# Swapping side chains in a nanobody against a LAMTOR3 homolog

The target is the Ragulator complex protein LAMTOR3 homolog from Dictyostelia.

Target sequence: MEKVDEFLEYIKVSILDKSIVDTSLILSDRDGFVLGKIIDKSSSADNVIDNSLISTFSSATDQASKLHAGNNKSIVSFFEDRIIVHINVSNVILSIITDTESNVGLILGSQDDLIRSLTSLSNSIQSDIQDM

Starting nanobody, numbered sequentially along the chain: EVQLVESGGGLVQPGGSLTLSCAASGFTFSKYLSAWYRQAPGKKRELVAGILPNGFIPYDDSVKGRFTISRDNAKNSVYLQMNSLRAEDTAVYYCARLVRESPYVYYKVWGQGTLVTVSS

Modelled complex:
């Protein structure tokens, strides 16, 4: 079993599904390379997040971190058809896709648990990313 | 074309027991997530129990000690043993599993659900 896949399953089931079941997850590096993903909706979630969008979030979080409020941790985007929460942890980005009727506050309430889990994973895979 | 078929739902009295089954066809991915969810009337779908590949088995707090999830890899089936049933356990129960499409892409597949009614 791949460690990234096991971690994504744990985060999905043990953290997110306790709050909001209808979520899709994409874990990527800052350049938009997908490390793993779990799609819970139809192919539209698979088409929403691509390298271009992830690179845009990386740039946005870098610029936001220059605002002298510390490092930007997350960005929430409210689209007509979905909501996307991007969480920046070290050199990886977790993108959570859910529908517009979801209570995003529950996802944000899980943010500390998500960041803690992702920090441990990020440290574990840091050297593997550089070898790519 | 993975299909999940739940069975074993029905009407049961409070305090009773029921075993739900989920058979998968078209594919055999025994090592990935298998889980049961439920949706009560007017409520959101919620996790009941899951089996993760590394053996971790999360349960919702409200069912701990009463429900047991298990799987039979030879039959490509997942089970939910429900004991000491209560009225609040009334819901449509859904089986879900992860299906690997490619090395890093997984899709969560849902069954159509089986109704459990706990009533006098």
């Amino acid at each position: 079993m791949e460690k990234v896949d096991e971690f994504l399953e744990y985060i999905k089931v043990s953290i997110l599904d306790k709050s909001i079941v209808d979520t899709s997850l994409i874990l990527s590096d800052r350049d938009g390379f997908v490390l793993g993903k779990i799609i819970d909706k139809s192919s539209s979630a698979d088409n929403v997040i691509d390298n271009s969008l992830i690179s845009t979030f990386s740039s946005a979080t870098d610029q936001a971190s220059k605002l002298h409020a510390g490092n930007n941790k997350s960005i929430v985007s409210f689209f007509e058809d979905r909501i996307i929460v991007h969480i920046n942890v070290s050199n990886v980005i977790l993108s959570i896709i859910t529908d517009t009727e979801s209570n995003v506050g529950l996802i944000l309430g899980s943010q500390d648990d998500l960041i803690r889990s992702l920090t441990s994973l990020s440290n574990s895979i840091q050297s593997d990313i550089q070898d790519m | 074309e993975v299909q999940l078929v739940e069975s074993g739902g029905g009407l049961v009295q409070p305090g009773g027991s029921l075993t739900l089954s989920c058979a998968a066809s078209g594919f055999t991915f025994s090592k990935y997530l298998s889980a049961w969810y439920r949706q009560a009337p007017g409520k959101k779908r919620e996790l009941v129990a899951g089996i993760l590949p590394n053996g971790f088995i999360p349960y919702d707090d409200s069912v701990k000690g009463r429900f047991t999830i298990s799987r039979d890899n030879a039959k490509n089936s997942v089970y939910l043993q429900m004991n000491s049933l209560r009225a609040e356990d009334t819901a449509v129960y859904y089986c879900a599993r992860l299906v690997r499409e490619s090395p890093y892409v997984y899709y969560k597949v849902w069954g159509q659900g089986t109704l459990v009614t706990v009533s006098s």

Nothing here is measured in a lab: every structure and every change in binding is a model's prediction.

## Y107→G

Problem: True or false: Y107→G, in the binder's CDR3 loop, is predicted to bind less tightly than its parent, the starting nanobody.

Solution: True, and by a wide margin. Y107 rests against target I39, and with glycine there the model finds no reliable placement for the binder. Losing the side chain and loosening the backbone may both contribute.

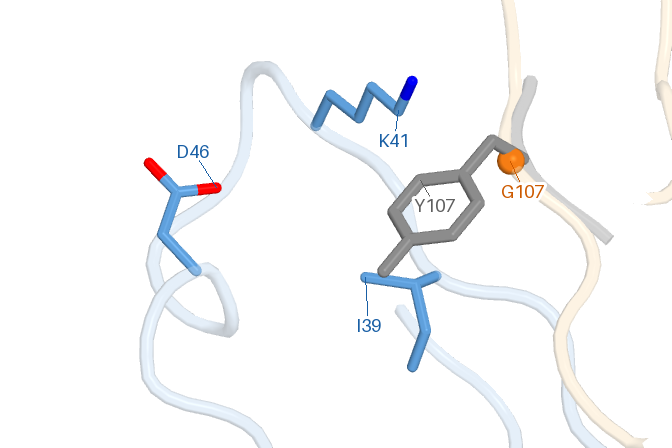
Y107→G near target I39, K41 and D46, with the old side chain in gray, the new in orange and target residues in blue. Here and below, any dashes link polar atoms that lie close in one sampled model; the text goes by what most predictions agree on, which may be fewer bonds.

## Y104→V

Problem: For predicted binding, is Y104→V in CDR3 an improvement or a regression?

Solution: An improvement, and this design becomes the parent. Valine keeps both the contact with target L35 and the backbone hydrogen bond to target K37, while binder L52 loses touch with target E9. The contacts show no obvious gain, but compact, beta-branched valine favors an extended backbone, which may help CDR3 pair with the target's strand.

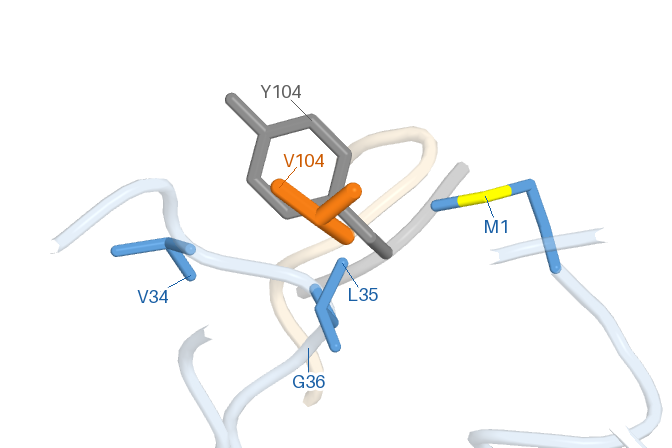
Y104→V beside target M1, V34, L35 and G36.

## L52→M

Problem: Should we expect L52→M in CDR2 to bind less well than the parent?

Solution: Yes, much weaker binding is expected. Leucine lies against Y10 and V13 on the target's helix, whereas methionine meets E9 and Y10. This modest shift does not readily explain so large a penalty.

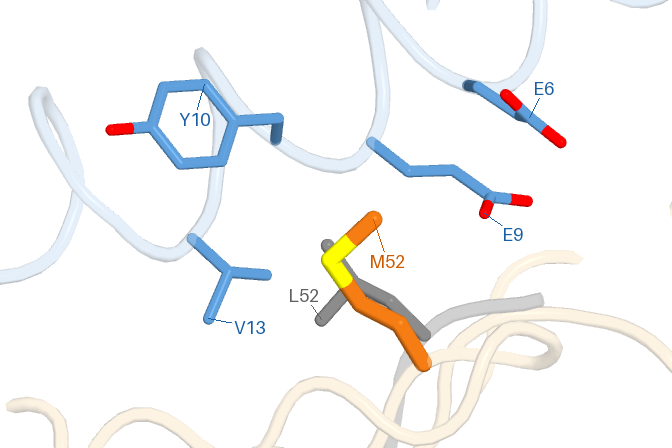
L52→M beside target E6, E9, Y10 and V13.

## K108→L

Problem: Is K108→L in CDR3 tolerated without loss of predicted affinity?

Solution: Yes, predicted affinity even improves, and the swap joins V104 in the parent. Lysine forms a salt bridge with target D17 but also sits close to the positive target K12. Leucine gives up the bridge while keeping the backbone hydrogen bonds to target I39 and K41 and the contact with D40. Relief from charge repulsion plausibly outweighs the lost ion pair.

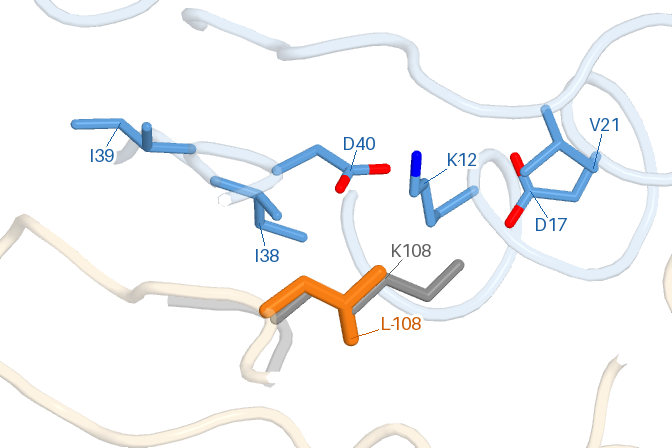
K108→L among target K12, D17, I39 and D40.

## L98→W

Problem: True or false: L98→W in CDR3 loosens modelled binding relative to the parent.

Solution: True, modelled binding weakens. Leucine touches both E9 on the target's helix and I38 on its strand. Tryptophan keeps I38 but trades E9 for target K12 and V13. Although binder R100 gains a salt bridge to target D5, binder L33 and L108 lose hydrogen bonds to target E9 and K41, respectively. The large ring may be nudging its neighbors out of place.

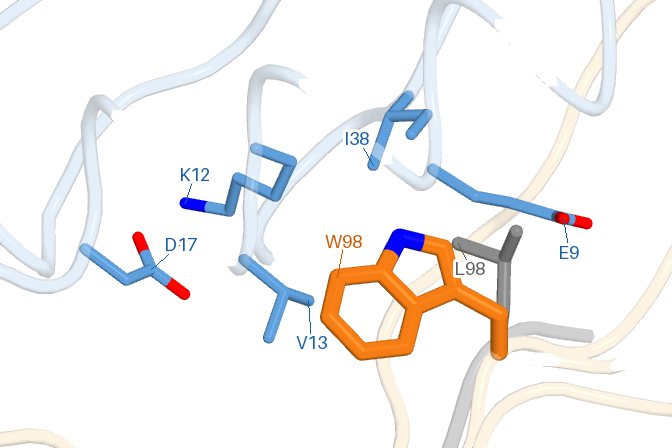
L98→W among target E9, K12, V13 and I38.

## K31→R

Problem: Is K31→R in CDR1 a step forward or back for computed binding?

Solution: Neither; it performs on par, and the parent keeps lysine. Neither side chain makes lasting contact with the target, which probably explains why exchanging one positive residue for another matters so little.

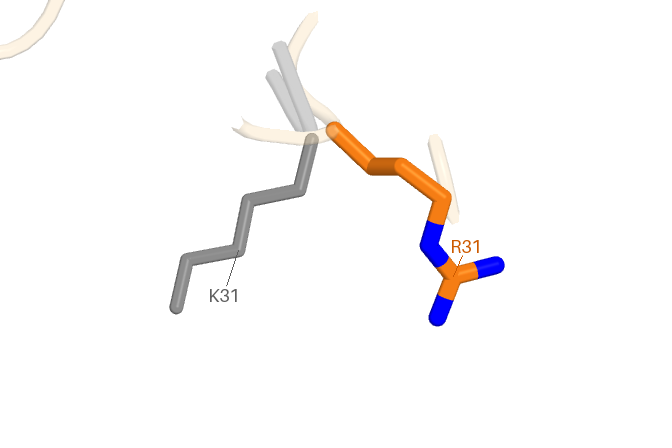
K31→R, with no target residue near enough to be drawn.

## L52→R

Problem: Would we anticipate weaker binding from L52→R in CDR2?

Solution: No, comparable binding is predicted, and leucine stays. In the current parent, L52 touches target E9 and Y10. Arginine leaves Y10 and forms salt bridges with target E6 and E9, while binder P53 loses its contact with E9. The new charge pairs may roughly offset the lost packing.

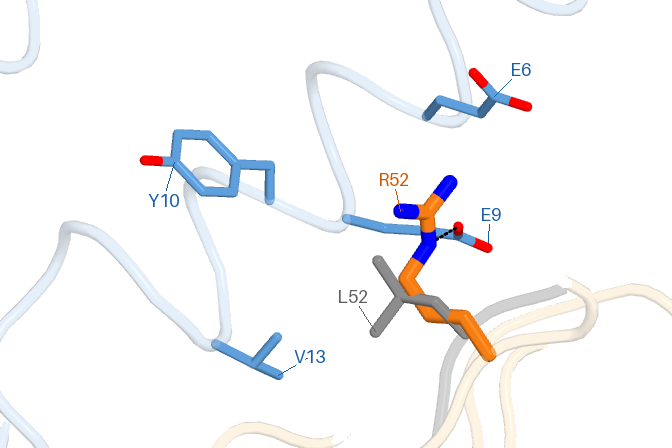
L52→R beside target E6, E9, Y10 and V13.

## L98→H

Problem: Can CDR3 take L98→H without losing predicted affinity?

Solution: No, predicted affinity falls sharply. Histidine keeps leucine's contacts with target E9 and I38 and even adds a hydrogen bond to E9. Packing shifts elsewhere, with binder P58 coming off target V13 and binder W110 no longer resting on target D40. A polar ring may suit this spot poorly, since one hydrogen bond need not repay the cost of shedding water.

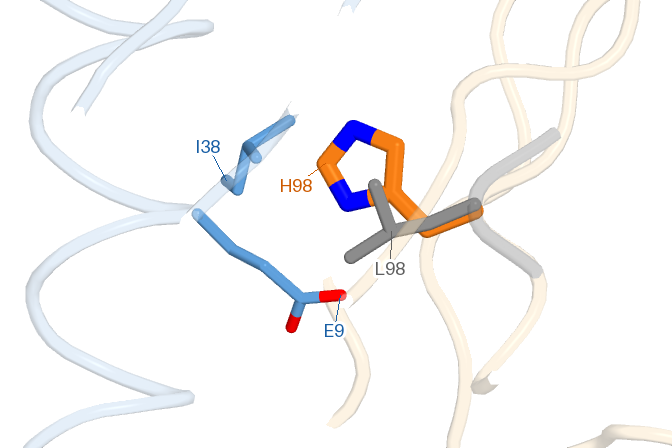
L98→H beside target E9 and I38.

## L108→D

Problem: True or false: the CDR3 swap L108→D is computed to bind less tightly than the parent.

Solution: True, far less tightly. Leucine sits against target D40 and makes backbone hydrogen bonds to target I39 and K41. The aspartate design yields no trustworthy bound arrangement, so its contacts are unknown. Repulsion from the negative D40 is one possible cause.

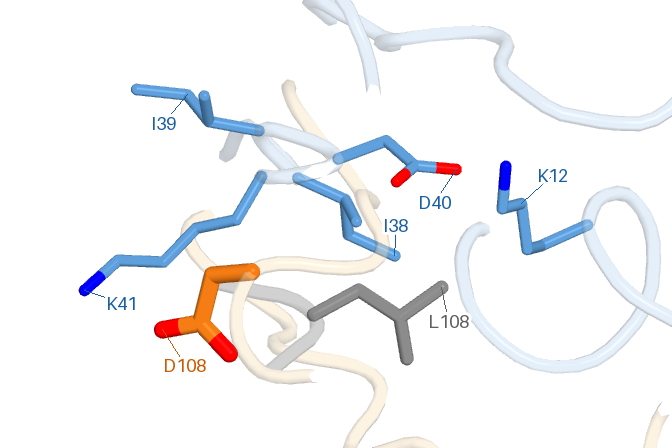
L108→D laid onto the parent's pose, near target K12, I39, D40 and K41.

## L33→Y

Problem: Does L33→Y in CDR1 improve predicted binding or set it back?

Solution: It is a large setback. L33 lies against target E9 and V13 and has a backbone hydrogen bond to E9. Tyrosine still touches both, but the hydrogen bond disappears, as does binder L52's contact with E9. The ring may be too bulky to sit snugly against the helix.

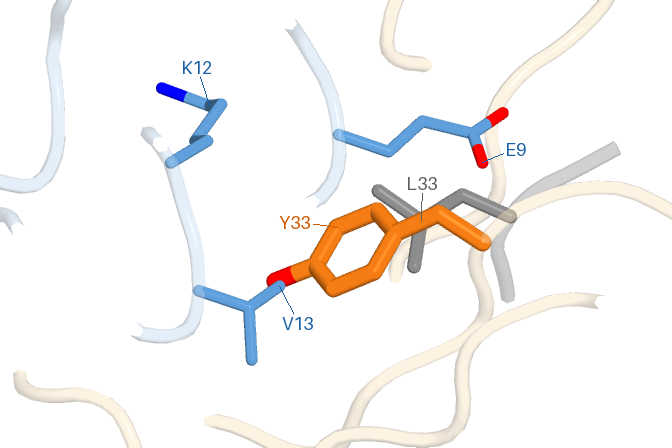
L33→Y beside target E9, K12 and V13.

## L108→H

Problem: Should we anticipate that L108→H in CDR3 binds less well than the parent?

Solution: Yes, far weaker binding is predicted. Histidine only grazes target K12, D17 and I39, and leucine's backbone hydrogen bonds to target I39 and K41 are gone. Binder W110 also loses its hydrogen bond and packing with target D40, suggesting that this polar ring unsettles the whole end of the loop.

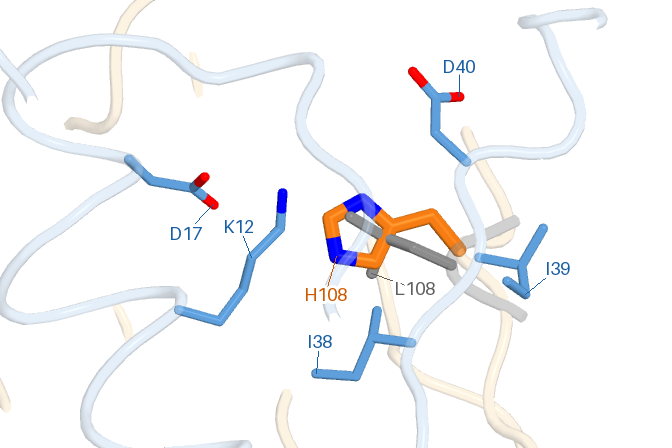
L108→H among target K12, D17, I39 and D40.

## V104→W

Problem: Is V104→W in CDR3 tolerated with modelled affinity intact?

Solution: No, modelled affinity drops. Tryptophan retains valine's contact with target L35 and its backbone hydrogen bond to target K37, and also reaches target M1, so the contacts alone do not explain the loss. Valine now outperforms both tyrosine and tryptophan here, hinting that a compact strand former matters more than added surface.

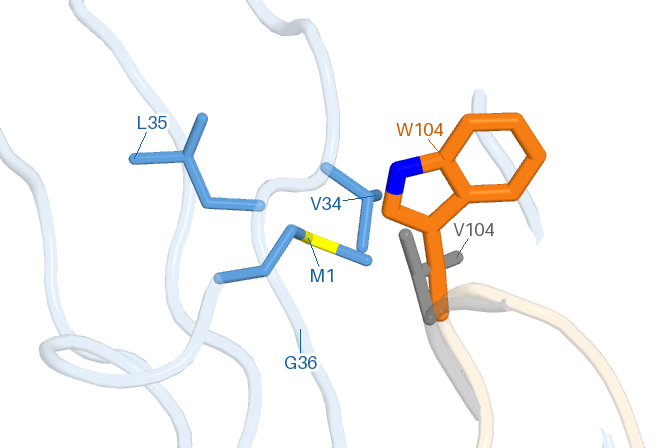
V104→W beside target M1, V34, L35 and G36.

## L33→I

Problem: In computed binding, is L33→I in CDR1 an improvement or a regression?

Solution: A severe regression. Isoleucine still touches target E9 but loses leucine's backbone hydrogen bond to it, along with the contact to target V13. The two side chains are isomers, so shape is the likely issue: branching next to the backbone may spoil the fit against the helix.

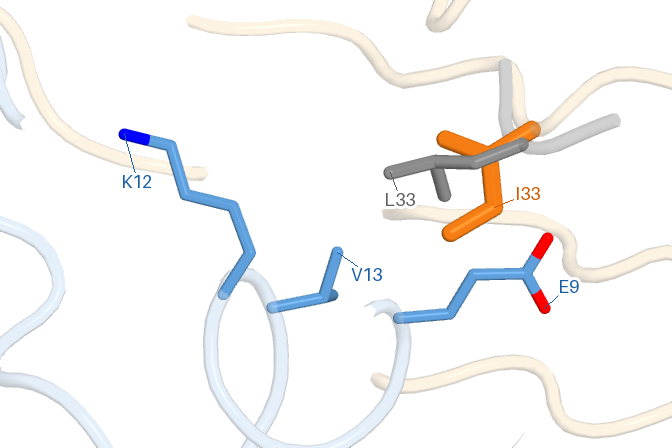
L33→I beside target E9, K12 and V13.

## Y106→L

Problem: Would we expect Y106→L in CDR3 to bind less well than the parent?

Solution: No, better binding is expected, and this design becomes the parent. Leucine gives up tyrosine's hydrogen bond to target D5 but still leans on that residue, keeps the backbone bonds to target K37 and I39, and adds contact with target I38. Elsewhere, binder R100 gains a salt bridge with D5, and binder K44 a hydrogen bond to the backbone of target E101. The hydrophobic contact with I38 is a plausible source of the gain, since those other bonds also appear in designs that do not improve.

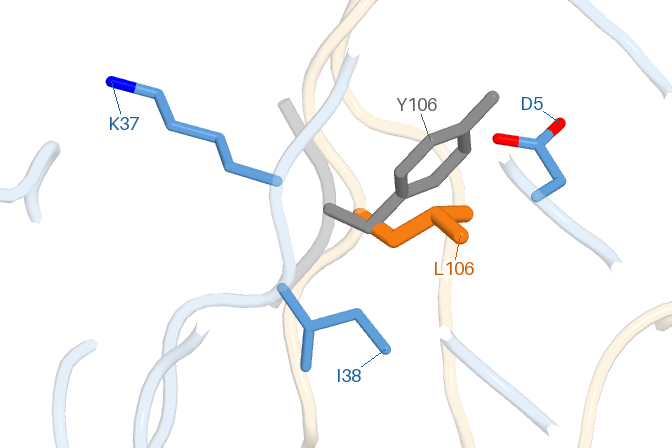
Y106→L beside target D5, K37 and I38.

## Y107→E

Problem: Does CDR3 tolerate Y107→E without a loss of predicted affinity?

Solution: Yes, predicted affinity is about unchanged, and the parent keeps tyrosine. Glutamate preserves the contact with target I39 and adds packing and a salt bridge with target K41, while binder V105 also reaches I39. Set beside the glycine result, this suggests that the position needs a side chain, though not necessarily a ring.

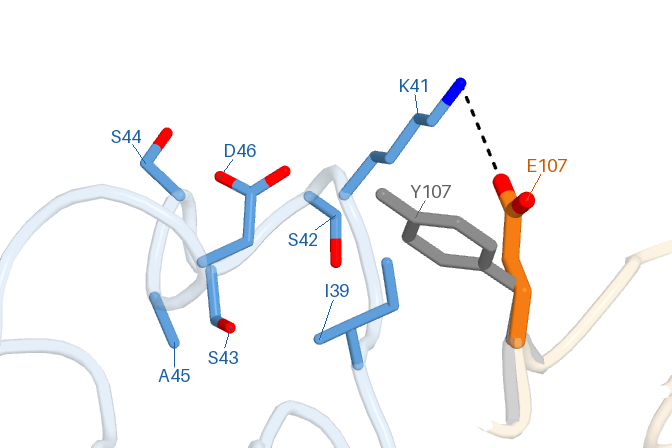
Y107→E near target I39, K41, S42 and D46.

## L108→F

Problem: True or false: L108→F in CDR3 is predicted to bind less tightly than the parent.

Solution: True, predicted binding weakens. Phenylalanine keeps the backbone hydrogen bond to target I39 but leans on target K12 instead of D40. Being hydrophobic is apparently not enough here, and leucine's smaller size may fit better.

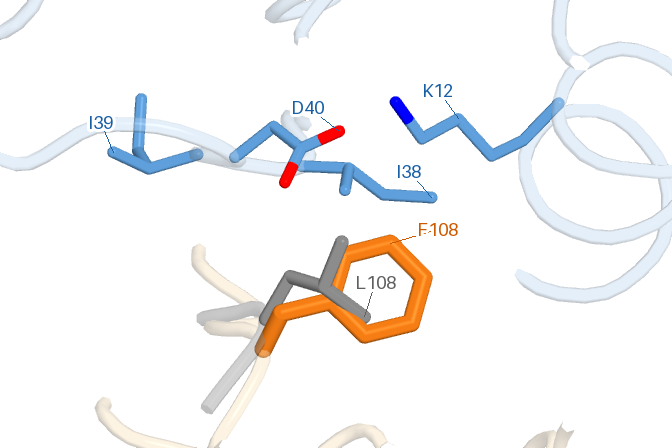
L108→F among target K12, I38, I39 and D40.

## Y104→V + Y106→L + K108→L

The best design carries these three CDR3 swaps and is predicted to bind far better than the starting nanobody, with a confidently modelled interface.

Final sequence: EVQLVESGGGLVQPGGSLTLSCAASGFTFSKYLSAWYRQAPGKKRELVAGILPNGFIPYDDSVKGRFTISRDNAKNSVYLQMNSLRAEDTAVYYCARLVRESPVVLYLVWGQGTLVTVSS

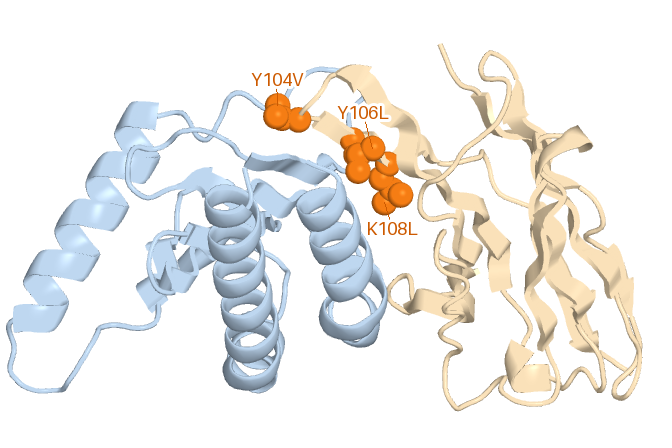
The whole final complex, with the target in pale blue, the binder in pale orange and the side chains of Y104→V + Y106→L + K108→L as orange spheres.

## What this target wants from a binder

The predictions favor a CDR3 that runs along the target's strand, with binder positions 104, 106 and 108 making backbone hydrogen bonds to target K37 and I39. Modest aliphatic side chains do best there: valine at 104 against target V34 and L35, leucine at 106 against target D5 and I38, and leucine at 108 beside target D40. Binder position 107 accepts tyrosine or glutamate, both of which reach target I39.

Against the target's helix, the predictions favor leucine at binder positions 33 and 98, both touching target E9, and either leucine or arginine at 52. The framework contributes too, with binder Y37 and W110 hydrogen-bonding to target D17 and D40, respectively, though no swap tests them.

The binder choices to avoid, by these predictions, are glycine at 107, methionine at 52, isoleucine at 33, lysine or aspartate at 108, and the ring-bearing side chains tried at 33, 98, 104 and 108. A new hydrogen bond or salt bridge is no guarantee of better modelled binding; good fit and intact backbone pairing appear to matter more.